Target, a thioredoxin domain-containing protein: MHSKTLLFTLLLLTTSSLSGCVGEEEEEILAFPVFSAVADDGETYDNQRMSGNAFIVVFSAEWCNNPCHTTMHAIWNTQPELPVLVMSTDPAENAGSLTLSDWHDSANAHDDEDGDSGIELTTYAFMKGVETAAALDITRPGSLAFVNGDGDITYLHEGRLDDTATIQEKWDEASGTA

Starting design, a 73-residue minibinder: MEEVKKRAKEIYEKNADEFDEKKLSKFASHLIFRLRLIKGEIEDEEEAEEVQLELIRSDEYMEESYKDFKDYQ

Predicted complex (target, then binder):
């Protein structure tokens, strides 16, 4: 009797069963990075402050106008007054960049192709986020993340997003209203 | 750093209709962002700095950087 052969066969079967579970298409849960930043409103935003609430992060830069501002306006046009953190990929030591406040004003003034005078993005907070962007491998300003109340990223989008149906769907998922 | 800003000014003045110091500063910041992405791909810091210097001395790279910057305006 080959007891070792039977034992190896059983172990291989159980290992195969465990490996089979890995084949399911489950996305890795990605926690939003640890961050703390003072925004243009003078308030500190950090993981603890946001805890329990869904929010959106737009990774932009003070030199990114059209694709970044279009995305910010598309979020507002989908649902106004959403909690949005706008994080610059530029380090603070870059001289000659806009102030955070001037940058917020520039985003407000963006023309959405219909010739209106822009949108007052009153619930958006503009801050530096170089380390946060690096932690998420952000290589294109105009990228954004939807974060749920547990601090987990439920959707990460690279580049401009102006599809209001997609924005609404992803917000509903992050906020638990889906 | 000083050479990046000097090259940015040269390229901006060559391509822009009017001098705007805030727009020049935005172009310089955009250029620094592009260089940081390339630096992140090279483990050796001295080699990364040499590549960055070669890029900013290249008219082709600098003109492409300005065109890319305009797409973000």
């Amino acid at each position: 009797m080959h007891s070792k052969t039977l034992l190896f066969t059983l172990l291989l079967l159980t290992t195969s069963s465990l490996s089979g579970c890995v084949g399911e298409e489950e996305e890795e849960i990605l926690a939003f990075p640890v961050f703390s930043a003072v925004a243009d409103d003078g308030e500190t935003y950090d993981n603890q402050r946001m805890s329990g609430n869904a929010f959106i992060v737009v990774f932009s830069a003070e030199w990114c106008n059209n694709p970044c501002h279009t995305t910010m306006h598309a979020i507002w046009n989908t649902q106004p007054e959403l909690p949005v953190l706008v994080m610059s990929t530029d380090p603070a030591e870059n001289a000659g960049s806009l102030t955070l406040s001037d940058w917020h004003d520039s985003a407000n003034a963006h023309d959405d192709e219909d010739g209106d005078s822009g949108i007052e993005l009153t619930t958006y907070a503009f801050m530096k986020g170089v380390e946060t962007a690096a932690a998420l491998d952000i290589t294109r300003p105009g990228s954004l993340a939807f974060v749920n109340g547990d601090g987990d990223i439920t959707y990460l989008h690279e580049g401009r997003l102006d599809d209001t149906a997609t924005i609404q769907e992803k917000w509903d998922e992050a906020s638990g209203t889906a | 750093m000083e050479e990046v800003k000097k090259r940015a000014k040269e390229i901006y003045e060559k391509n822009a209709d009017e001098f705007d110091e805030k727009k020049l500063s935005k172009f310089a910041s955009h250029l620094i962002f592009r260089l940081r992405l390339i630096k992140g791909e090279i483990e050796d810091e001295e080699e990364a700095e040499e590549v960055q210097l070669e890029l900013i001395r290249s008219d082709e790279y600098m003109e492409e950087s300005y065109k890319d910057f305009k797409d973000y305006q």

The site is mostly target loops, around Trp63, Thr89 to Leu98, and Thr139 to Pro141, with helical Asn65 to Pro67 alongside. The binder's second helix lies against the loops, while its fourth helix and tail meet target Trp63 to Pro67. All structures and effects on binding here are a prediction model's estimates, not measurements. Each round edits the best binder so far, called the template.

Problem: Binder Ser25 rests on target Gly96, and binder Phe69 grazes target Trp63. Binder Tyr72 packs against target Trp63, Cys64 and Pro67, with backbone hydrogen bonds to Asn65 and Asn66. How is S25Q+F69S+Y72F predicted to fare against the starting design?

Solution: It fares far worse, and no reliable bound arrangement emerges. Losing the Phe69 ring or Tyr72 hydroxyl may unsettle the fourth helix, but the edits cannot be separated.

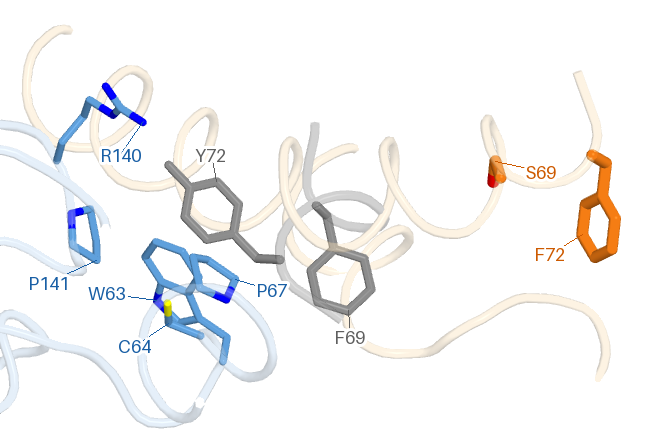
Y72F and F69S overlaid on the template's pose, with old side chains gray, new ones orange, and target residues, including Trp63, Cys64 and Pro67, blue. These views use one predicted model apiece and draw its polar contacts as dashes; only those that persist from model to model count as bonds in the text.

Problem: Binder Ile32 brushes target Asn94, and binder Gln73 hydrogen-bonds to target Asn65 and the Trp63 backbone. Would I32K+Q73T be expected to bind more weakly than the template, or more strongly?

Solution: More weakly, by prediction, and its placement is uncertain. Threonine may be too short to make glutamine's bonds, though the new lysine could also contribute.

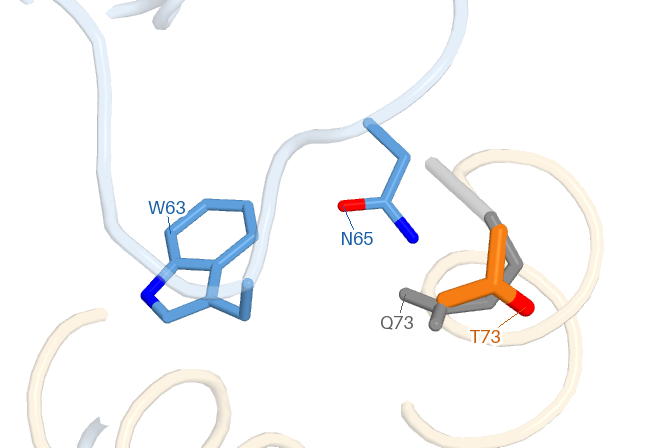
Q73T overlaid on the template's pose, beside target Trp63 and Asn65.

Problem: Binder Phe33 sits among target Trp63, Thr89, Thr139 and Pro141. How does predicted affinity change with F33R?

Solution: Predicted affinity falls, and the new contacts cannot be assigned reliably. This lone edit suggests that the largely nonpolar pocket prefers an aromatic ring to a flexible, charged chain.

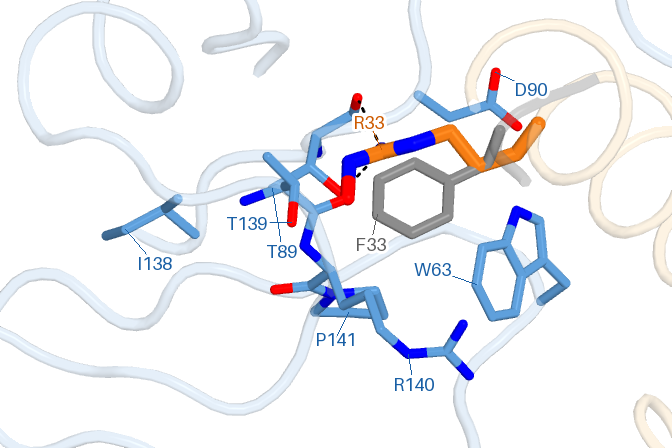
F33R among target Trp63, Thr89, Thr139 and Pro141.

Problem: Binder His30 leans on target Trp63, and binder Tyr72 covers target Trp63, Cys64 and Pro67. True or false: H30Y+Y72E changes predicted binding very little?

Solution: False; predicted binding deteriorates, with no dependable docking. A charged glutamate probably suits that nonpolar patch poorly, although the bulkier Tyr30 may share the blame.

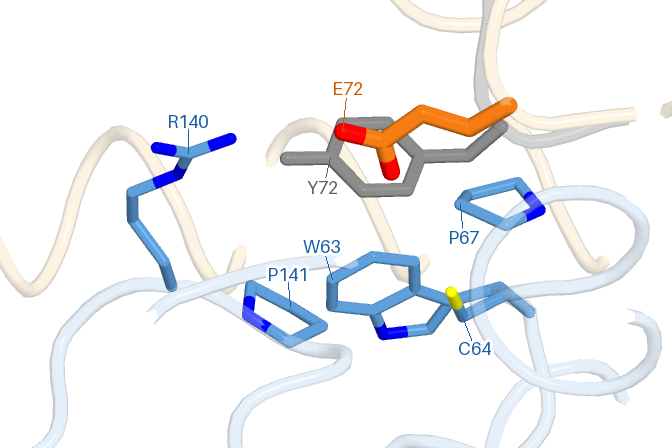
Y72E beside target Trp63, Cys64 and Pro67.

Problem: Binder Arg36 touches target Pro91 and hydrogen-bonds to the Thr89 backbone, while binder Tyr72 lies over target Trp63, Cys64 and Pro67. How would you describe the impact of R36Y+Y72I on modelled binding?

Solution: Positive, most likely, and this becomes the template. Tyr36 packs against target Pro91. Ile72 gives up target Cys64 but keeps the other packing and the backbone bonds. Elsewhere, binder Lys26 bonds to target Asn65, binder Ser29 bonds to the target's Gly96 backbone, and binder Phe33 reaches target Asp90. A ring against proline may explain the gain, but neither edit is tested alone.

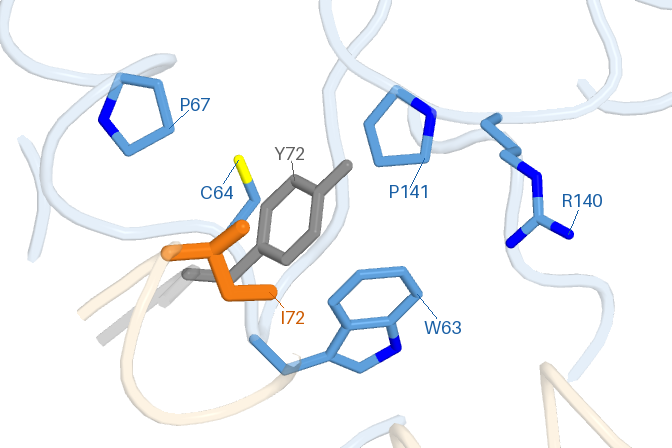
Y72I beside target Trp63, Cys64 and Pro67.

Problem: Binder Lys26 touches target Trp63 and bonds to Asn65, while binder Ser29 bonds to the target's Gly96 backbone. How is K26L+S29T predicted to fare compared with the template?

Solution: It fares far worse. Leu26 meets target Trp63 and Leu98 without the Asn65 bond, and Thr29 keeps its bond while adding contact with Trp63. These contacts hardly explain so large a drop; perhaps threonine's extra methyl crowds the interface or strains the helix.

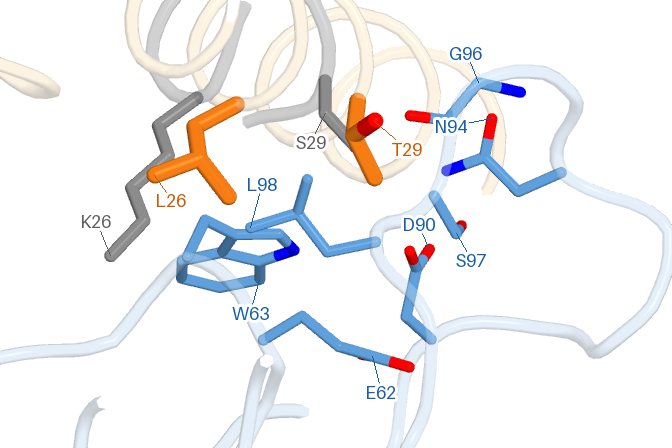
K26L+S29T with target Trp63, Gly96 and Leu98.

Problem: Binder Gln52, in the third helix, has no lasting contact with the target. Would Q52N be expected to bind more weakly or more strongly?

Solution: More strongly, according to the prediction, so Q52N joins the template. Asn52 makes no consistent contact either, and the interface does not explain the gain.

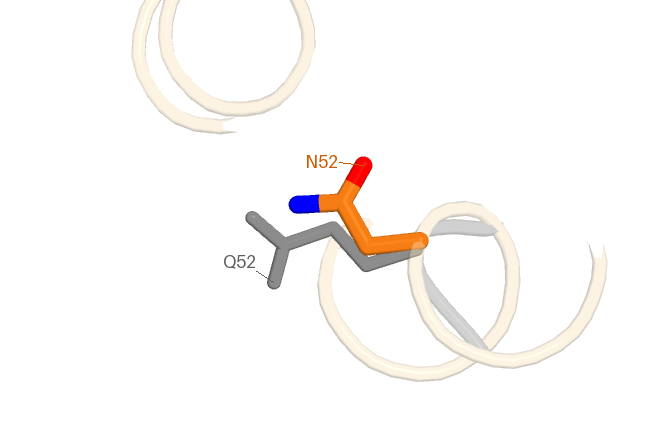
Q52N, with no target residue close enough to draw.

Problem: Binder Lys22 and Asp68 have no regular target partners, while binder Ile72 rests on target Trp63 and Pro67. What happens to predicted affinity with K22L+D68E+I72Y?

Solution: Predicted affinity rises, and all three edits carry forward. Leu22 reaches target Leu98, Tyr72 regains target Cys64, and Glu68 stays unengaged. Binder Ser25 now bonds to target Ser97, and binder Lys26 packs against target Glu62 and bonds to its backbone. Binder Ser29 loses target Gly96, and binder Phe33 loses target Asp90 and Pro91. The nonpolar leucine pairing plausibly helps, though its share is unknown.

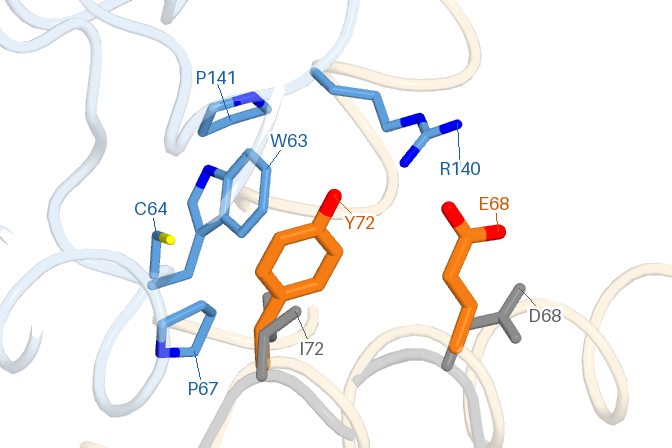
I72Y and D68E, shown with target Trp63, Cys64 and Pro67.

Problem: Binder Leu37 lies against target Thr139, and binder Phe69 skims target Trp63. True or false: L37G+F69R leaves predicted binding nearly unchanged?

Solution: False; predicted binding deteriorates sharply, leaving no trustworthy pose. Glycine removes a packing side chain and may loosen the second helix, while losing Phe69 could disturb the binder's own fold.

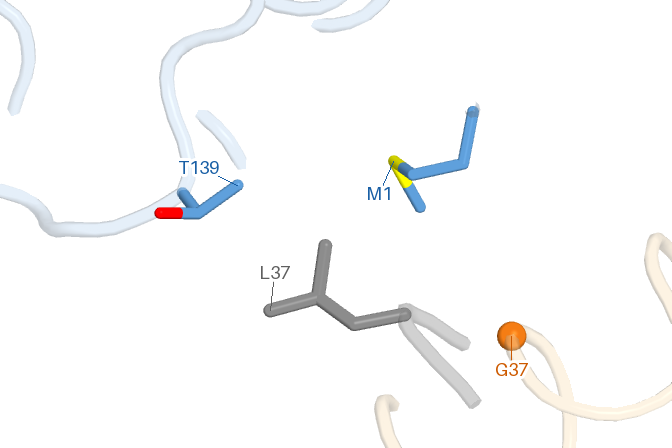
L37G overlaid on the template's pose, with target Met1 and Thr139.

Problem: Binder Ser29 now hydrogen-bonds to target Asn94, and binder Tyr36 contacts target Pro91 and Val130. What impact would S29F+Y36I have on computed binding?

Solution: Strongly negative, most likely, with no clear position for the binder. Phenylalanine may be too large for serine's polar niche, and isoleucine may cover less of the target than tyrosine does.

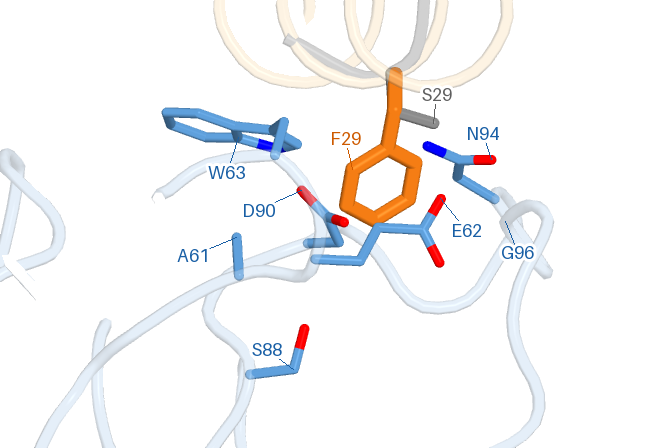
S29F overlaid on the template's pose, near target Glu62, Trp63 and Asn94.

Problem: Binder Lys6, in the first helix, lacks a stable target contact. Binder Lys26 touches target Glu62 and Trp63 and bonds to the Glu62 backbone. How is K6E+K26L predicted to fare?

Solution: It fares better and becomes the template. Glu6 remains off the interface, Leu26 keeps the packing without the bond, and binder Ser29 gains a bond to target Glu62. Leucine's nonpolar surface apparently suffices here. That casts suspicion on S29T in round six, although the template and accompanying edit both differ.

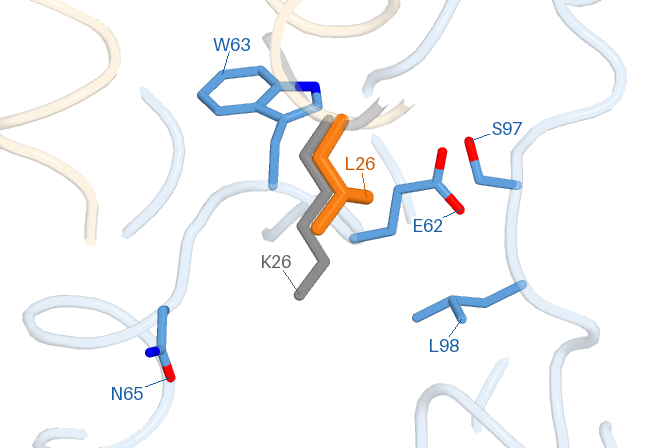
K26L near target Glu62, Trp63 and Leu98.

Problem: Binder Leu22, Ile32 and Leu37 pack against target Leu98, Asn94 and Thr139, respectively. Would L22V+I32V+L37Q be expected to bind more weakly or more strongly?

Solution: Far more weakly, as modelled. Val22 only grazes Leu98, Val32 keeps Asn94, and Gln37 trades packing for a bond to the Thr139 backbone. Binder Phe33 and Tyr36 lose target Thr89 and Val130, while binder Leu26 and Phe33 pick up target Leu98 and Arg140. Binder Ser29 now bonds to target Asn94 through its own backbone. The lost packing may outweigh the gains, but no single edit can be blamed.

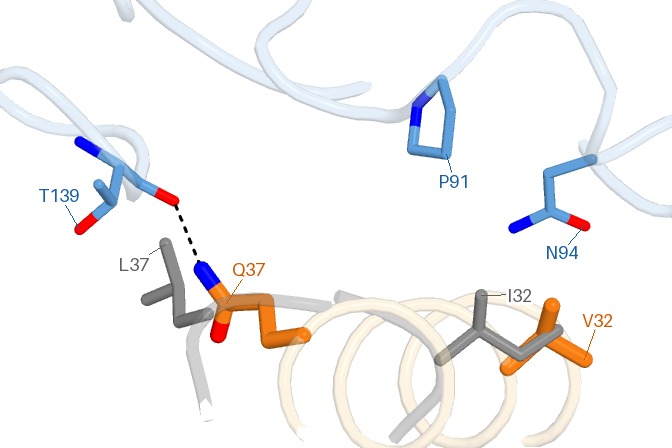
I32V and L37Q with target Pro91, Asn94 and Thr139.

Problem: Binder Phe33 nestles among target Trp63, Thr89 and Pro141, and binder Tyr72 covers target Trp63, Cys64 and Pro67. How does predicted affinity respond to F33I+Y72W?

Solution: Predicted affinity falls steeply, and no convincing complex forms in the model. Branched isoleucine may fill the pocket less well than a flat ring, tryptophan may be too bulky, or both.

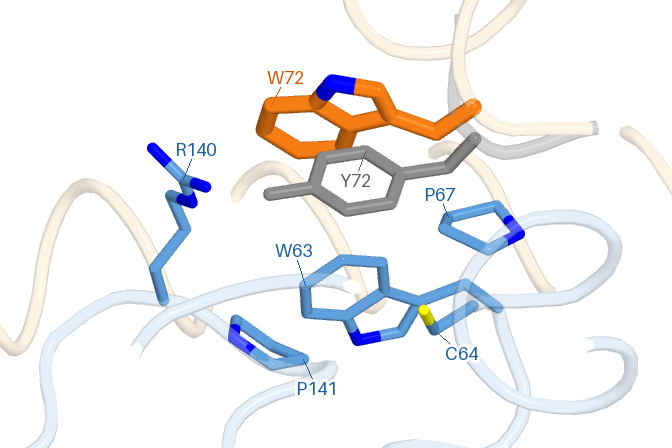
Y72W overlaid on the template's pose, beside target Trp63, Cys64 and Pro67.

Problem: Binder Phe33 contacts target Trp63, Thr89 and Pro141, and binder Leu37 contacts target Thr139. True or false: F33Y+L37R changes predicted binding very little?

Solution: True, and the template stays. Tyr33 keeps those contacts and adds a bond to the target's Thr139 backbone, while Arg37 still packs against Thr139. Preserving the ring and the packing may be enough, though opposing effects could also cancel.

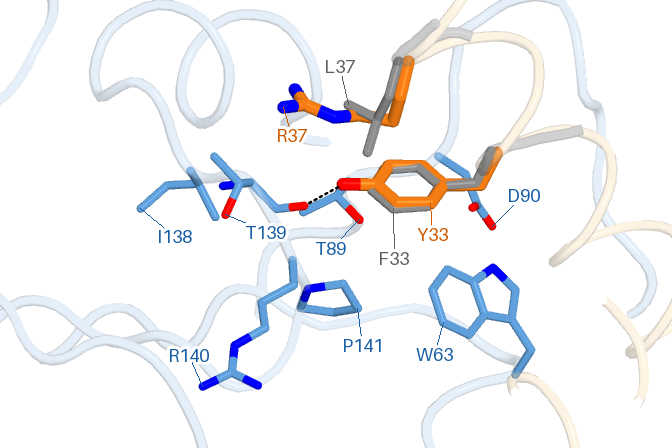
F33Y+L37R among target Trp63, Thr89, Thr139 and Pro141.

Problem: Binder Ser29 hydrogen-bonds to target Glu62 and Asn94. Binder Gln73 bonds to the target's Trp63 backbone and, through its own backbone, to Asn65. How would you describe the impact of S29D+Q73I on predicted binding?

Solution: Strongly negative, most likely. Asp29 bonds instead to target Ser97, which binder Ser25 releases. Ile73 keeps only the Asn65 bond, and binder Leu26 gains target Leu98. Repulsion between Asp29 and the target's acidic Glu62 and Asp90 is a plausible cause, as is the lost tail bond.

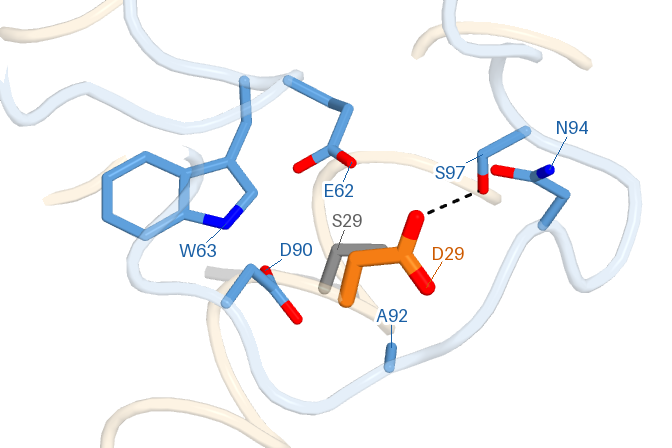
S29D near target Glu62, Asp90, Asn94 and Ser97.

The best design is the template from round eleven, K6E+K22L+K26L+R36Y+Q52N+D68E, which is predicted to bind far better than the start.

Its sequence: MEEVKERAKEIYEKNADEFDELKLSLFASHLIFRLYLIKGEIEDEEEAEEVNLELIRSDEYMEESYKEFKDYQ

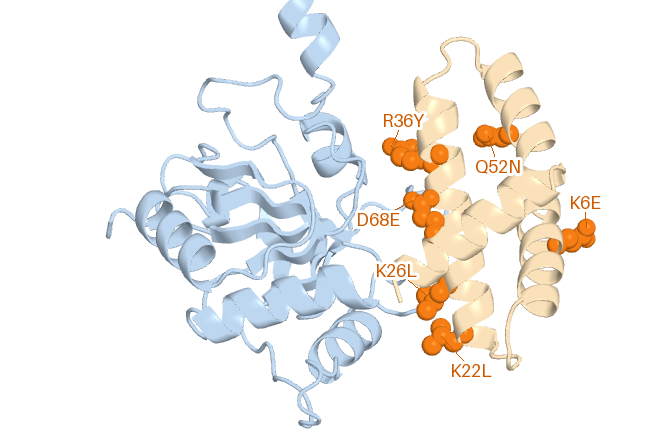
The final complex, with the target pale blue, the binder pale orange, and side chains that differ from the start as orange spheres.

The predictions favor a binder that surrounds target Trp63 with its own Leu26, His30, Phe33 and Tyr72. Binder position 33 wants an aromatic ring, phenylalanine or apparently tyrosine. Position 72 suits tyrosine or isoleucine, with backbone bonds to target Asn65 and Asn66. Binder Leu22, Tyr36 and Leu37 extend the packing to target Leu98, Pro91 and Thr139, respectively, while Ser25, a small Ser29 and Gln73 supply the binder's hydrogen bonds.

The predictions disfavor arginine at binder position 33. Less certainly, because these edits come in combinations, they also disfavor isoleucine at 33 or 36, larger or acidic residues at 29, valine at 22, glycine or glutamine at 37, glutamate or tryptophan at 72, and replacing Phe69 or Gln73.